# Shaping a minibinder for a BspA family leucine-rich repeat protein

Target, a BspA family leucine-rich repeat surface protein from Muribaculum intestinale (possibly one domain of it): MAGRASQPLSGSAPRQIPATMTLLNRILQNRYDIPAMSGLRFNRPYPNTIKSVNLSACDIPRLRDLSYMFYGCWDLVAVDLSPLDVSEVTTMKFMFGECLSLKSLDLSGLDTSKVKDLSWMFHECCNLLRIDFRNFDTLMVEDMSWMFSLCHSLATLDLSMFDTSRVKDMSCI

Starting minibinder, 73 residues: GLGYKFEVEGQRLIIIDPENREFIIKLSKEQAEEIKRLIEILRKEGNPENEKNFFEWQMRKFGDSLIEYRKLN

A model of the two together, with the target as the first chain:
């Protein structure tokens, strides 16, 4: 919890505090609007308190884009991805970004052969202890930047199985 | 257009966005050290999309610590 000295900001409008809140809201809402246009998303409202999702009970359409699927699901503890057919997915950008409570994840059943973008996928998964990457195909991946940024609980991370020959950006991995 | 500019001066994160808006965010000492390191990575990387992602993350995480906002000329 941060303490702060609150001071009114002067603006052209008569109420400077609402103007500041309006700017922050527009910045945050624009991000939501962009992810809402494609793919399967469980990040609404953002951030949210969903603790689990039963994907077997969902009517899941044909997917090419899993970006942001669980972005900002702060309380999500675990999820079974086995019901997903990801064989046509090209991006998982931010898929688990800010899943602050996620402790483990099994990716071993996923056909990732068409995935090109893994950037930010686990950004700030700060309690994530283990990820099962068996059979995770990275041959076509071009961007892994920030993939594990702020994953403070991963004591060891063995990426030796990853093919990085097409990777153009591994910054902050 | 112009990308983002990020600086840490003491315990202040200073951001100038592509619309030439300046945001100043108060940080703890520990946050300033971590953010300064991440900014060096962003500069070396030079990826505008990740600069945008970083900006949005800072505003989401520290927006309540915003000290100053103004539009620059």

The site combines an aromatic surface (target Tyr46, Tyr71, Phe94, Trp120 and Trp146), neighbouring charges (Lys93, Glu98, Glu124 and Asp169) and a greasy helical stretch around Leu24 and Ile27. The binder meets it mainly with two helices.

All complexes here are modelled, and all binding outcomes are predictions rather than measurements. Each trial mutates the parent sequence, meaning the best design so far.

## The helices and the aromatic surface

Trial 1 is E34P+E49S+F54Y+Y69E. Binder Glu34 grazes target Leu150 and His152, Glu49 forms a salt bridge with target Lys93, and Phe54 and Tyr69 rest on target Trp146 and Leu23, respectively. Versus the parent sequence, the variant is predicted to bind far worse. No reliable pose emerges. Proline may disrupt helix 1, and the salt bridge is forfeited, but the causes cannot be separated.

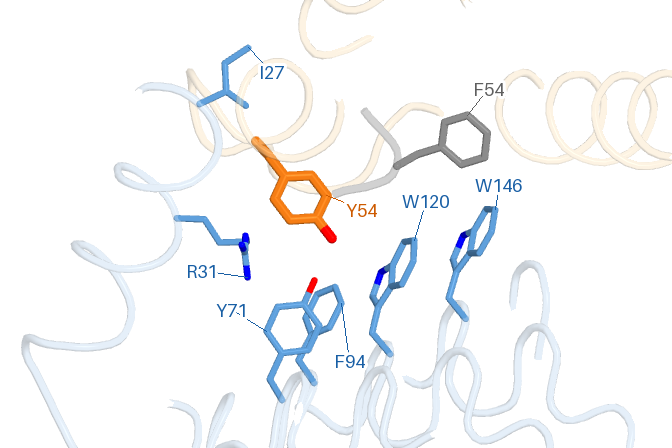
F54Y overlaid on the parent pose, with the old side chain gray, the new one orange, and target residues, including Phe94, Trp120 and Trp146, blue. The close-ups each come from a single predicted structure, whose polar contacts are dashed; the text goes by what most predictions agree on, which may be fewer bonds.

Trial 2, N50Q+W57I, changes helix 2. Binder Asn50 hydrogen-bonds to target Trp120 and Ser145, while Trp57 lies against target His123 and Leu150 and hydrogen-bonds to Glu124. With these mutations, the predicted hold on the target loosens greatly, and placement becomes uncertain. Isoleucine lacks the indole's breadth and hydrogen-bond donor, and glutamine may overreach asparagine's partners.

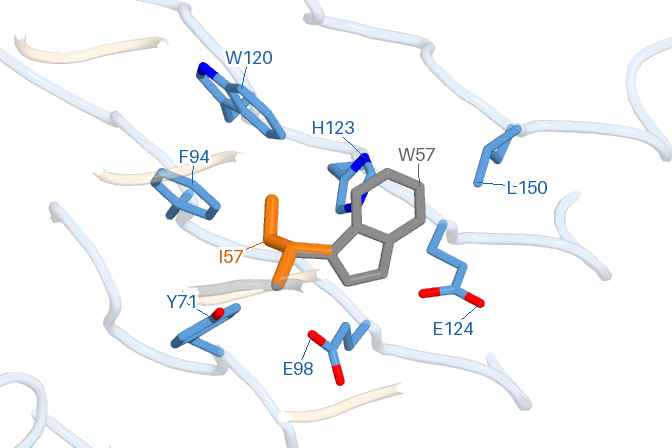
W57I overlaid on the parent pose, near target His123, Glu124 and Leu150.

Trial 3 is L42F+E49A+F54Y+R60L. Binder Leu42 and Phe54 touch target Trp146, and Glu49 pairs with target Lys93. Binder Arg60 packs against and hydrogen-bonds to target Tyr46 and Tyr71, and pairs with Glu98. The predicted affinity trails far behind that of the parent sequence, with no convincing pose. Lost polar contacts and crowding around Trp146 are both plausible causes.

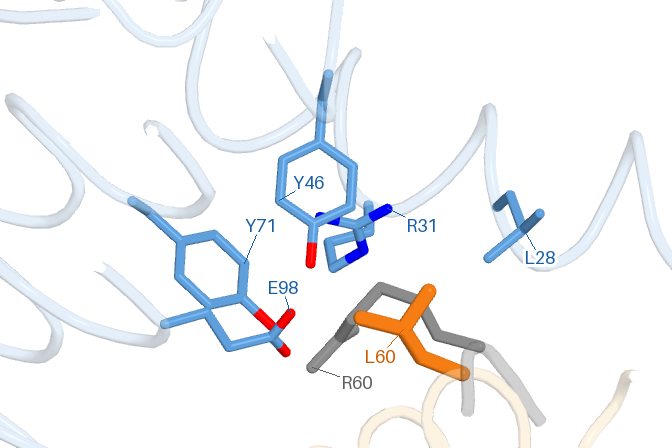
R60L overlaid on the parent pose, near target Tyr46, Tyr71 and Glu98.

Trial 4 is K5S+Q31E+N53H+D64A. Binder Lys5 and Gln31 have no lasting target contacts, Asn53 sits on target Phe94 and Trp120, and Asp64 touches target Arg4. The mutations yield a tighter predicted binder, which becomes the parent sequence.

Binder His53 keeps the aromatic packing and adds a hydrogen bond to target Lys93, while the other new residues make no steady contact. An imidazole suits such a mixed aromatic and polar patch, though its contribution is not isolated. The gain comes despite binder Trp57 losing its bond to target Glu124, and Arg60 its salt bridge to target Glu98.

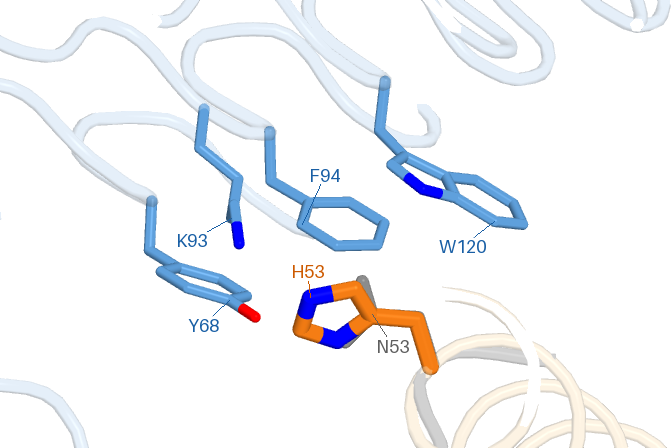
N53H beside target Tyr68, Lys93, Phe94 and Trp120.

## Helix 1 and its neighbours

Trial 5, E34K+I41S, alters binder Glu34, at the fringe of target Leu150 and His152, and Ile41, which covers target Cys172. This variant is expected to bind much less tightly than the parent sequence, and its pose is unresolved. Small, polar serine may leave Cys172 poorly covered, although the charge reversal could also matter.

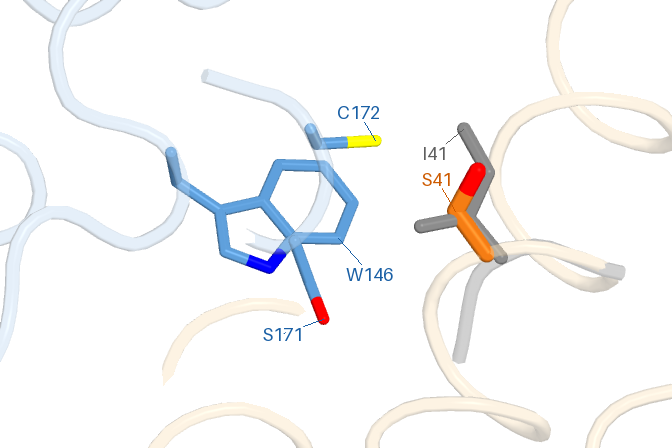
I41S near target Trp146, Ser171 and Cys172.

Trial 6 is L42I+F54Y+R60K+G63S. Binder Leu42 and Phe54 contact target Trp146, Arg60 lies on target Tyr46 and Tyr71 and bonds to the latter, and Gly63 has no steady partner. Versus the parent sequence, modelled binding is far worse, without a dependable pose. These swaps look conservative, but lysine lacks arginine's flat guanidinium group, and tyrosine brings a hydroxyl that may be awkward to bury.

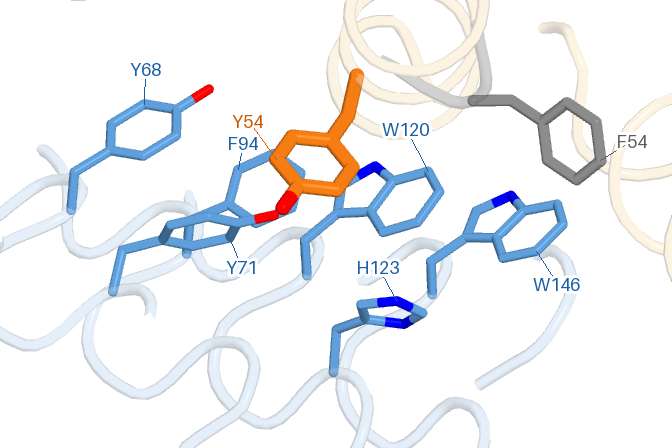
F54Y overlaid on the parent pose, among target Phe94, Trp120 and Trp146.

Trial 7 is L38M+I41V+L42D+A64V. Binder Leu38 and Leu42 lean on target Trp146, Ile41 meets target Cys172, and Ala64 makes no consistent contact. The predicted hold loosens sharply, and no trustworthy complex results. Aspartate is a natural suspect, since it puts a charge where leucine shields an aromatic ring.

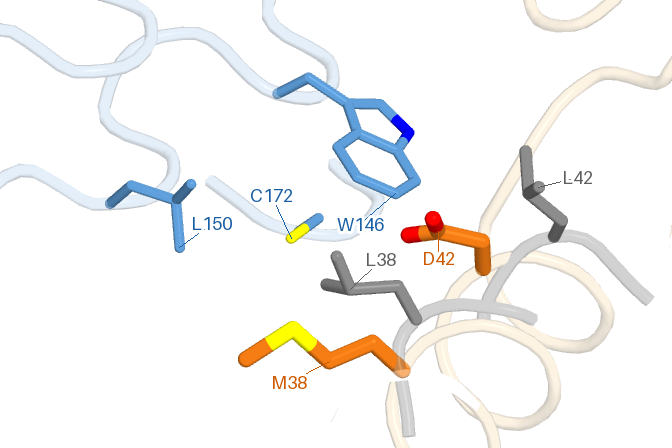
L42D and L38M overlaid on the parent pose, near target Trp146, Leu150 and Cys172.

Trial 8, R43K+Q58S, changes a residue in each binder helix, neither in steady contact with the target. The computed affinity far exceeds that of the parent sequence, so both mutations are carried forward.

Neither new side chain engages the target, but the pose shifts. Binder Glu34 and Leu38 now pack against target Leu150, and Trp57 regains its hydrogen bond to target Glu124. Smaller side chains may let the helices settle differently, although the contacts do not reveal how, or which mutation matters.

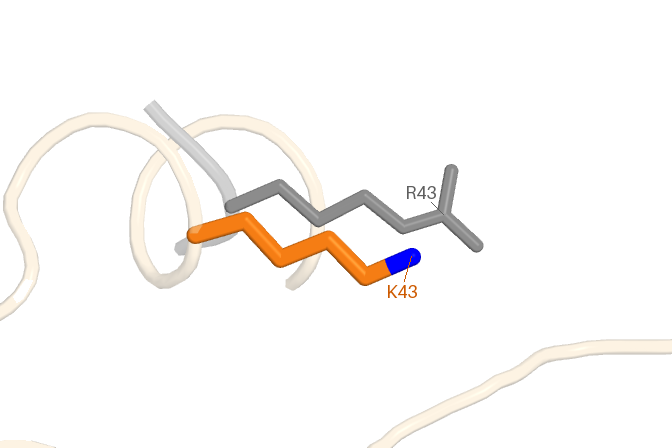
R43K, with no target residue near enough to be drawn.

## Polar contacts and the flanking loop

Trial 9 is E30K+E45S+N50H+A64D. Binder Glu30 has no steady partner, Glu45 hydrogen-bonds to target Trp146 close to Asp169 and Ser171, and Asn50 bonds to target Trp120 and Ser145. Binder Ala64 now touches target Met21 and bonds through its backbone to Thr20. The mutations yield a far looser predicted binder with no credible pose. Serine removes a possible repulsion with Asp169, but disturbed hydrogen bonds may outweigh that relief.

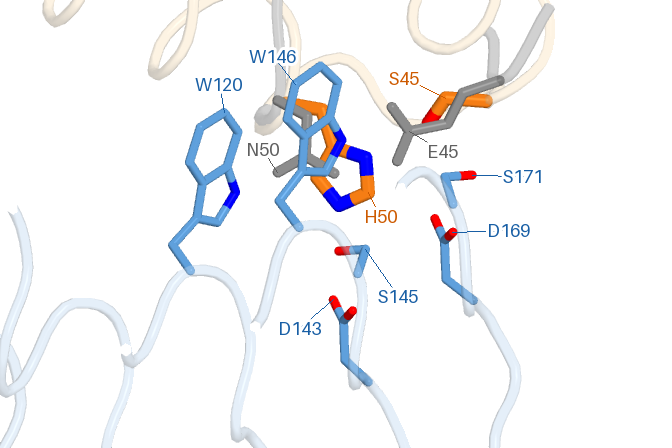
N50H and E45S near target Trp120, Ser145, Trp146 and Asp169.

Trial 10 is F23Y+E31Q+H53N+A64D. Binder Phe23 contacts target Leu24 and Leu28, Glu31 has no partner, His53 engages target Lys93, Phe94 and Trp120, and Ala64 meets target Thr20 and Met21. The variant is predicted to bind far less tightly than the parent sequence.

Binder Asn53 keeps the packing but loses the bond to target Lys93, while Tyr23 and Asp64 disengage. Binder Arg21, Phe55 and Met59 also lose contacts with target Ile27, Leu28 and Tyr32, respectively. Added polarity probably suits this greasy flank poorly.

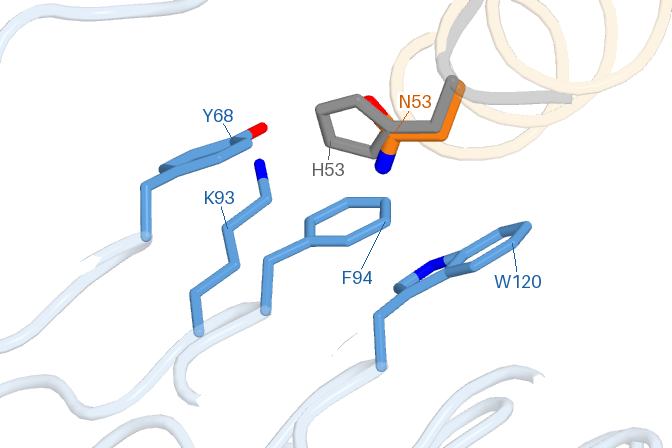
H53N beside target Lys93, Phe94 and Trp120.

Trial 11 is R60F+L66Y. Binder Arg60 nestles among target Tyr32, Tyr46 and Tyr71, bonding to the Tyr32 backbone and to Tyr71, while Leu66 touches target Leu24. Versus the parent sequence, predicted binding is far worse, and the pose is indeterminate. Phenylalanine can stack but cannot supply those hydrogen bonds, and tyrosine may be too bulky for the loop.

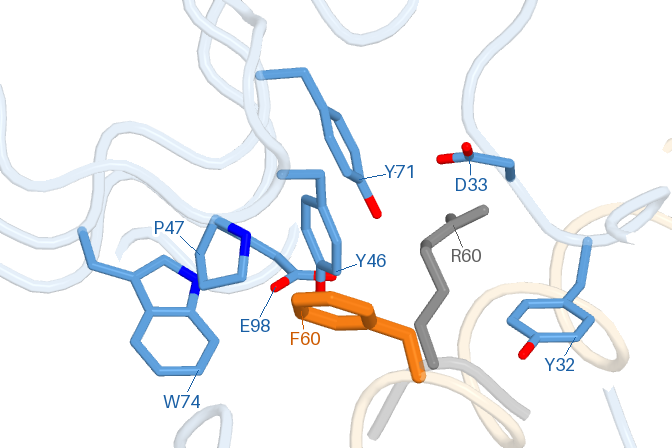
R60F overlaid on the parent pose, among target Tyr32, Tyr46 and Tyr71.

Trial 12 is R37Y+I41L+E45D+R60L. Binder Arg37 has no regular contact, Ile41 covers target Cys172, Glu45 bonds to target Trp146, and Arg60 engages the target's tyrosines. The modelled hold loosens greatly, leaving no reliable placement. Aspartate may fall short of Trp146, and leucine cannot replace arginine's hydrogen bonds.

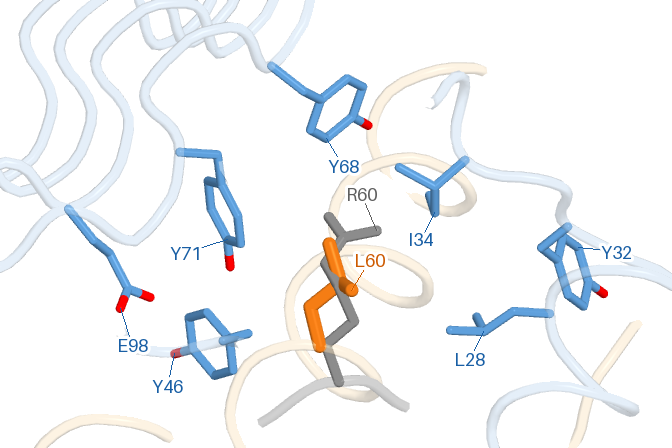
R60L near target Tyr32, Tyr46 and Tyr71.

## Around target Leu24 and Tyr32

Trial 13, E56L+L66F, replaces binder Glu56, which lies on target Tyr32, and Leu66, on target Leu24. The predicted affinity falls far below that of the parent sequence. Binder Leu56 meets target Arg31 instead, and Phe66 touches target Thr20 and Leu24, while binder Ala64 loses its hold on Thr20 and Met21. The larger ring may push the loop out of place.

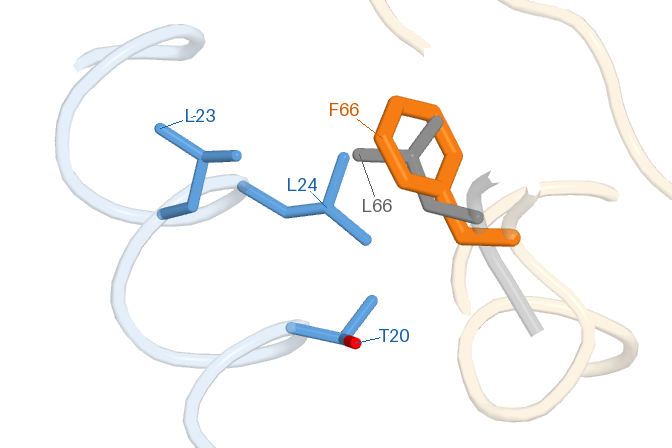
L66F beside target Thr20, Leu23 and Leu24.

Trial 14 is E31N+E45S+H53Y+E56Y. Binder Glu31 has no partner, Glu45 bonds to target Trp146, His53 engages target Lys93, Phe94 and Trp120, and Glu56 touches target Tyr32. These mutations yield a much looser predicted binder.

Binder Tyr53 retains histidine's partners and adds target Asp33, while Tyr56 spreads across target Leu28, Arg31, Tyr32 and Asp33. Binder Ser45 bonds to target Asp169 instead of Trp146, and the adjoining loop rearranges its hydrogen bonds. Binder Glu49 loses its salt bridge to target Lys93, and Met59 leaves target Tyr32. Broader contact apparently fails to repay these losses.

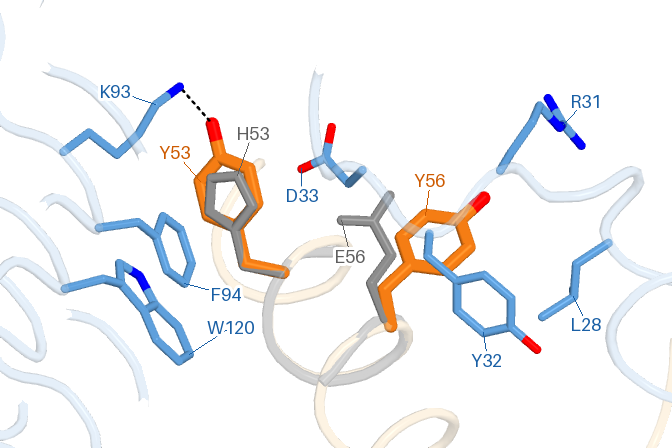
H53Y and E56Y near target Arg31, Tyr32, Asp33, Lys93 and Phe94.

Trial 15 is F23L+E31M+E33L+I41V. Binder Phe23 contacts target Leu24 and Leu28, Ile41 covers target Cys172, and neither glutamate has a steady partner. The variant is expected to bind less tightly than the parent sequence.

Binder Val41 keeps target Cys172 and adds Trp146 and Ser171, but binder Leu23 disengages. Binder Arg21 and Ala64 lose hydrogen bonds to target Ile27 and Thr20, and Met59 leaves target Tyr32. As tyrosine also loses contact at position 23, this flank may need both phenylalanine's size and its nonpolar character.

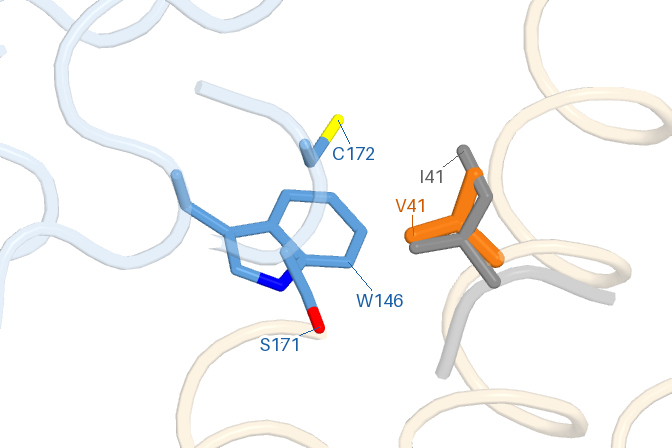
I41V beside target Trp146, Ser171 and Cys172.

## The interface as a whole

The best design comes from trial 8 and carries K5S+Q31E+R43K+N53H+Q58S+D64A. It has a confidently modelled interface and is predicted to bind far better than the start.

Its sequence: GLGYSFEVEGQRLIIIDPENREFIIKLSKEEAEEIKRLIEILKKEGNPENEKHFFEWSMRKFGASLIEYRKLN

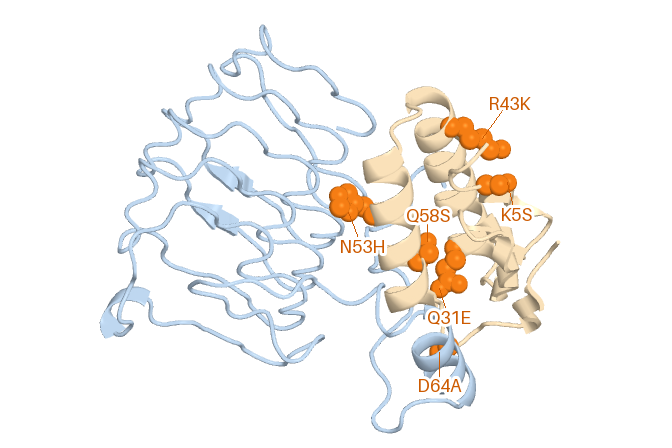
The final complex, with the target pale blue, the binder pale orange, and side chains that differ from the start as orange spheres.

Because mutations come in groups, individual preferences remain inferences. The predictions favor nonpolar binder side chains around target Trp146 and Cys172: Leu38, Ile41, Leu42 and Phe54. They also favor residues that combine packing with hydrogen bonding: binder Glu45 at target Trp146, Asn50 at Trp120, His53 at Phe94 and Lys93, Trp57 at His123 and Glu124, and Arg60 among the tyrosines. Binder Glu49 and Lys61 supply complementary charges.

Along the target's helical flank, the models favor binder Phe23, Phe55, Met59 and Leu66, with a small Ala64 in the loop. Away from direct contact, they favor the pairing of binder Lys43 and Ser58. They argue against replacing binder Arg60, adding a hydroxyl to Phe23 or Phe54, putting charge against nonpolar patches, or placing larger rings at binder positions 53, 56 and 66 at the expense of existing contacts.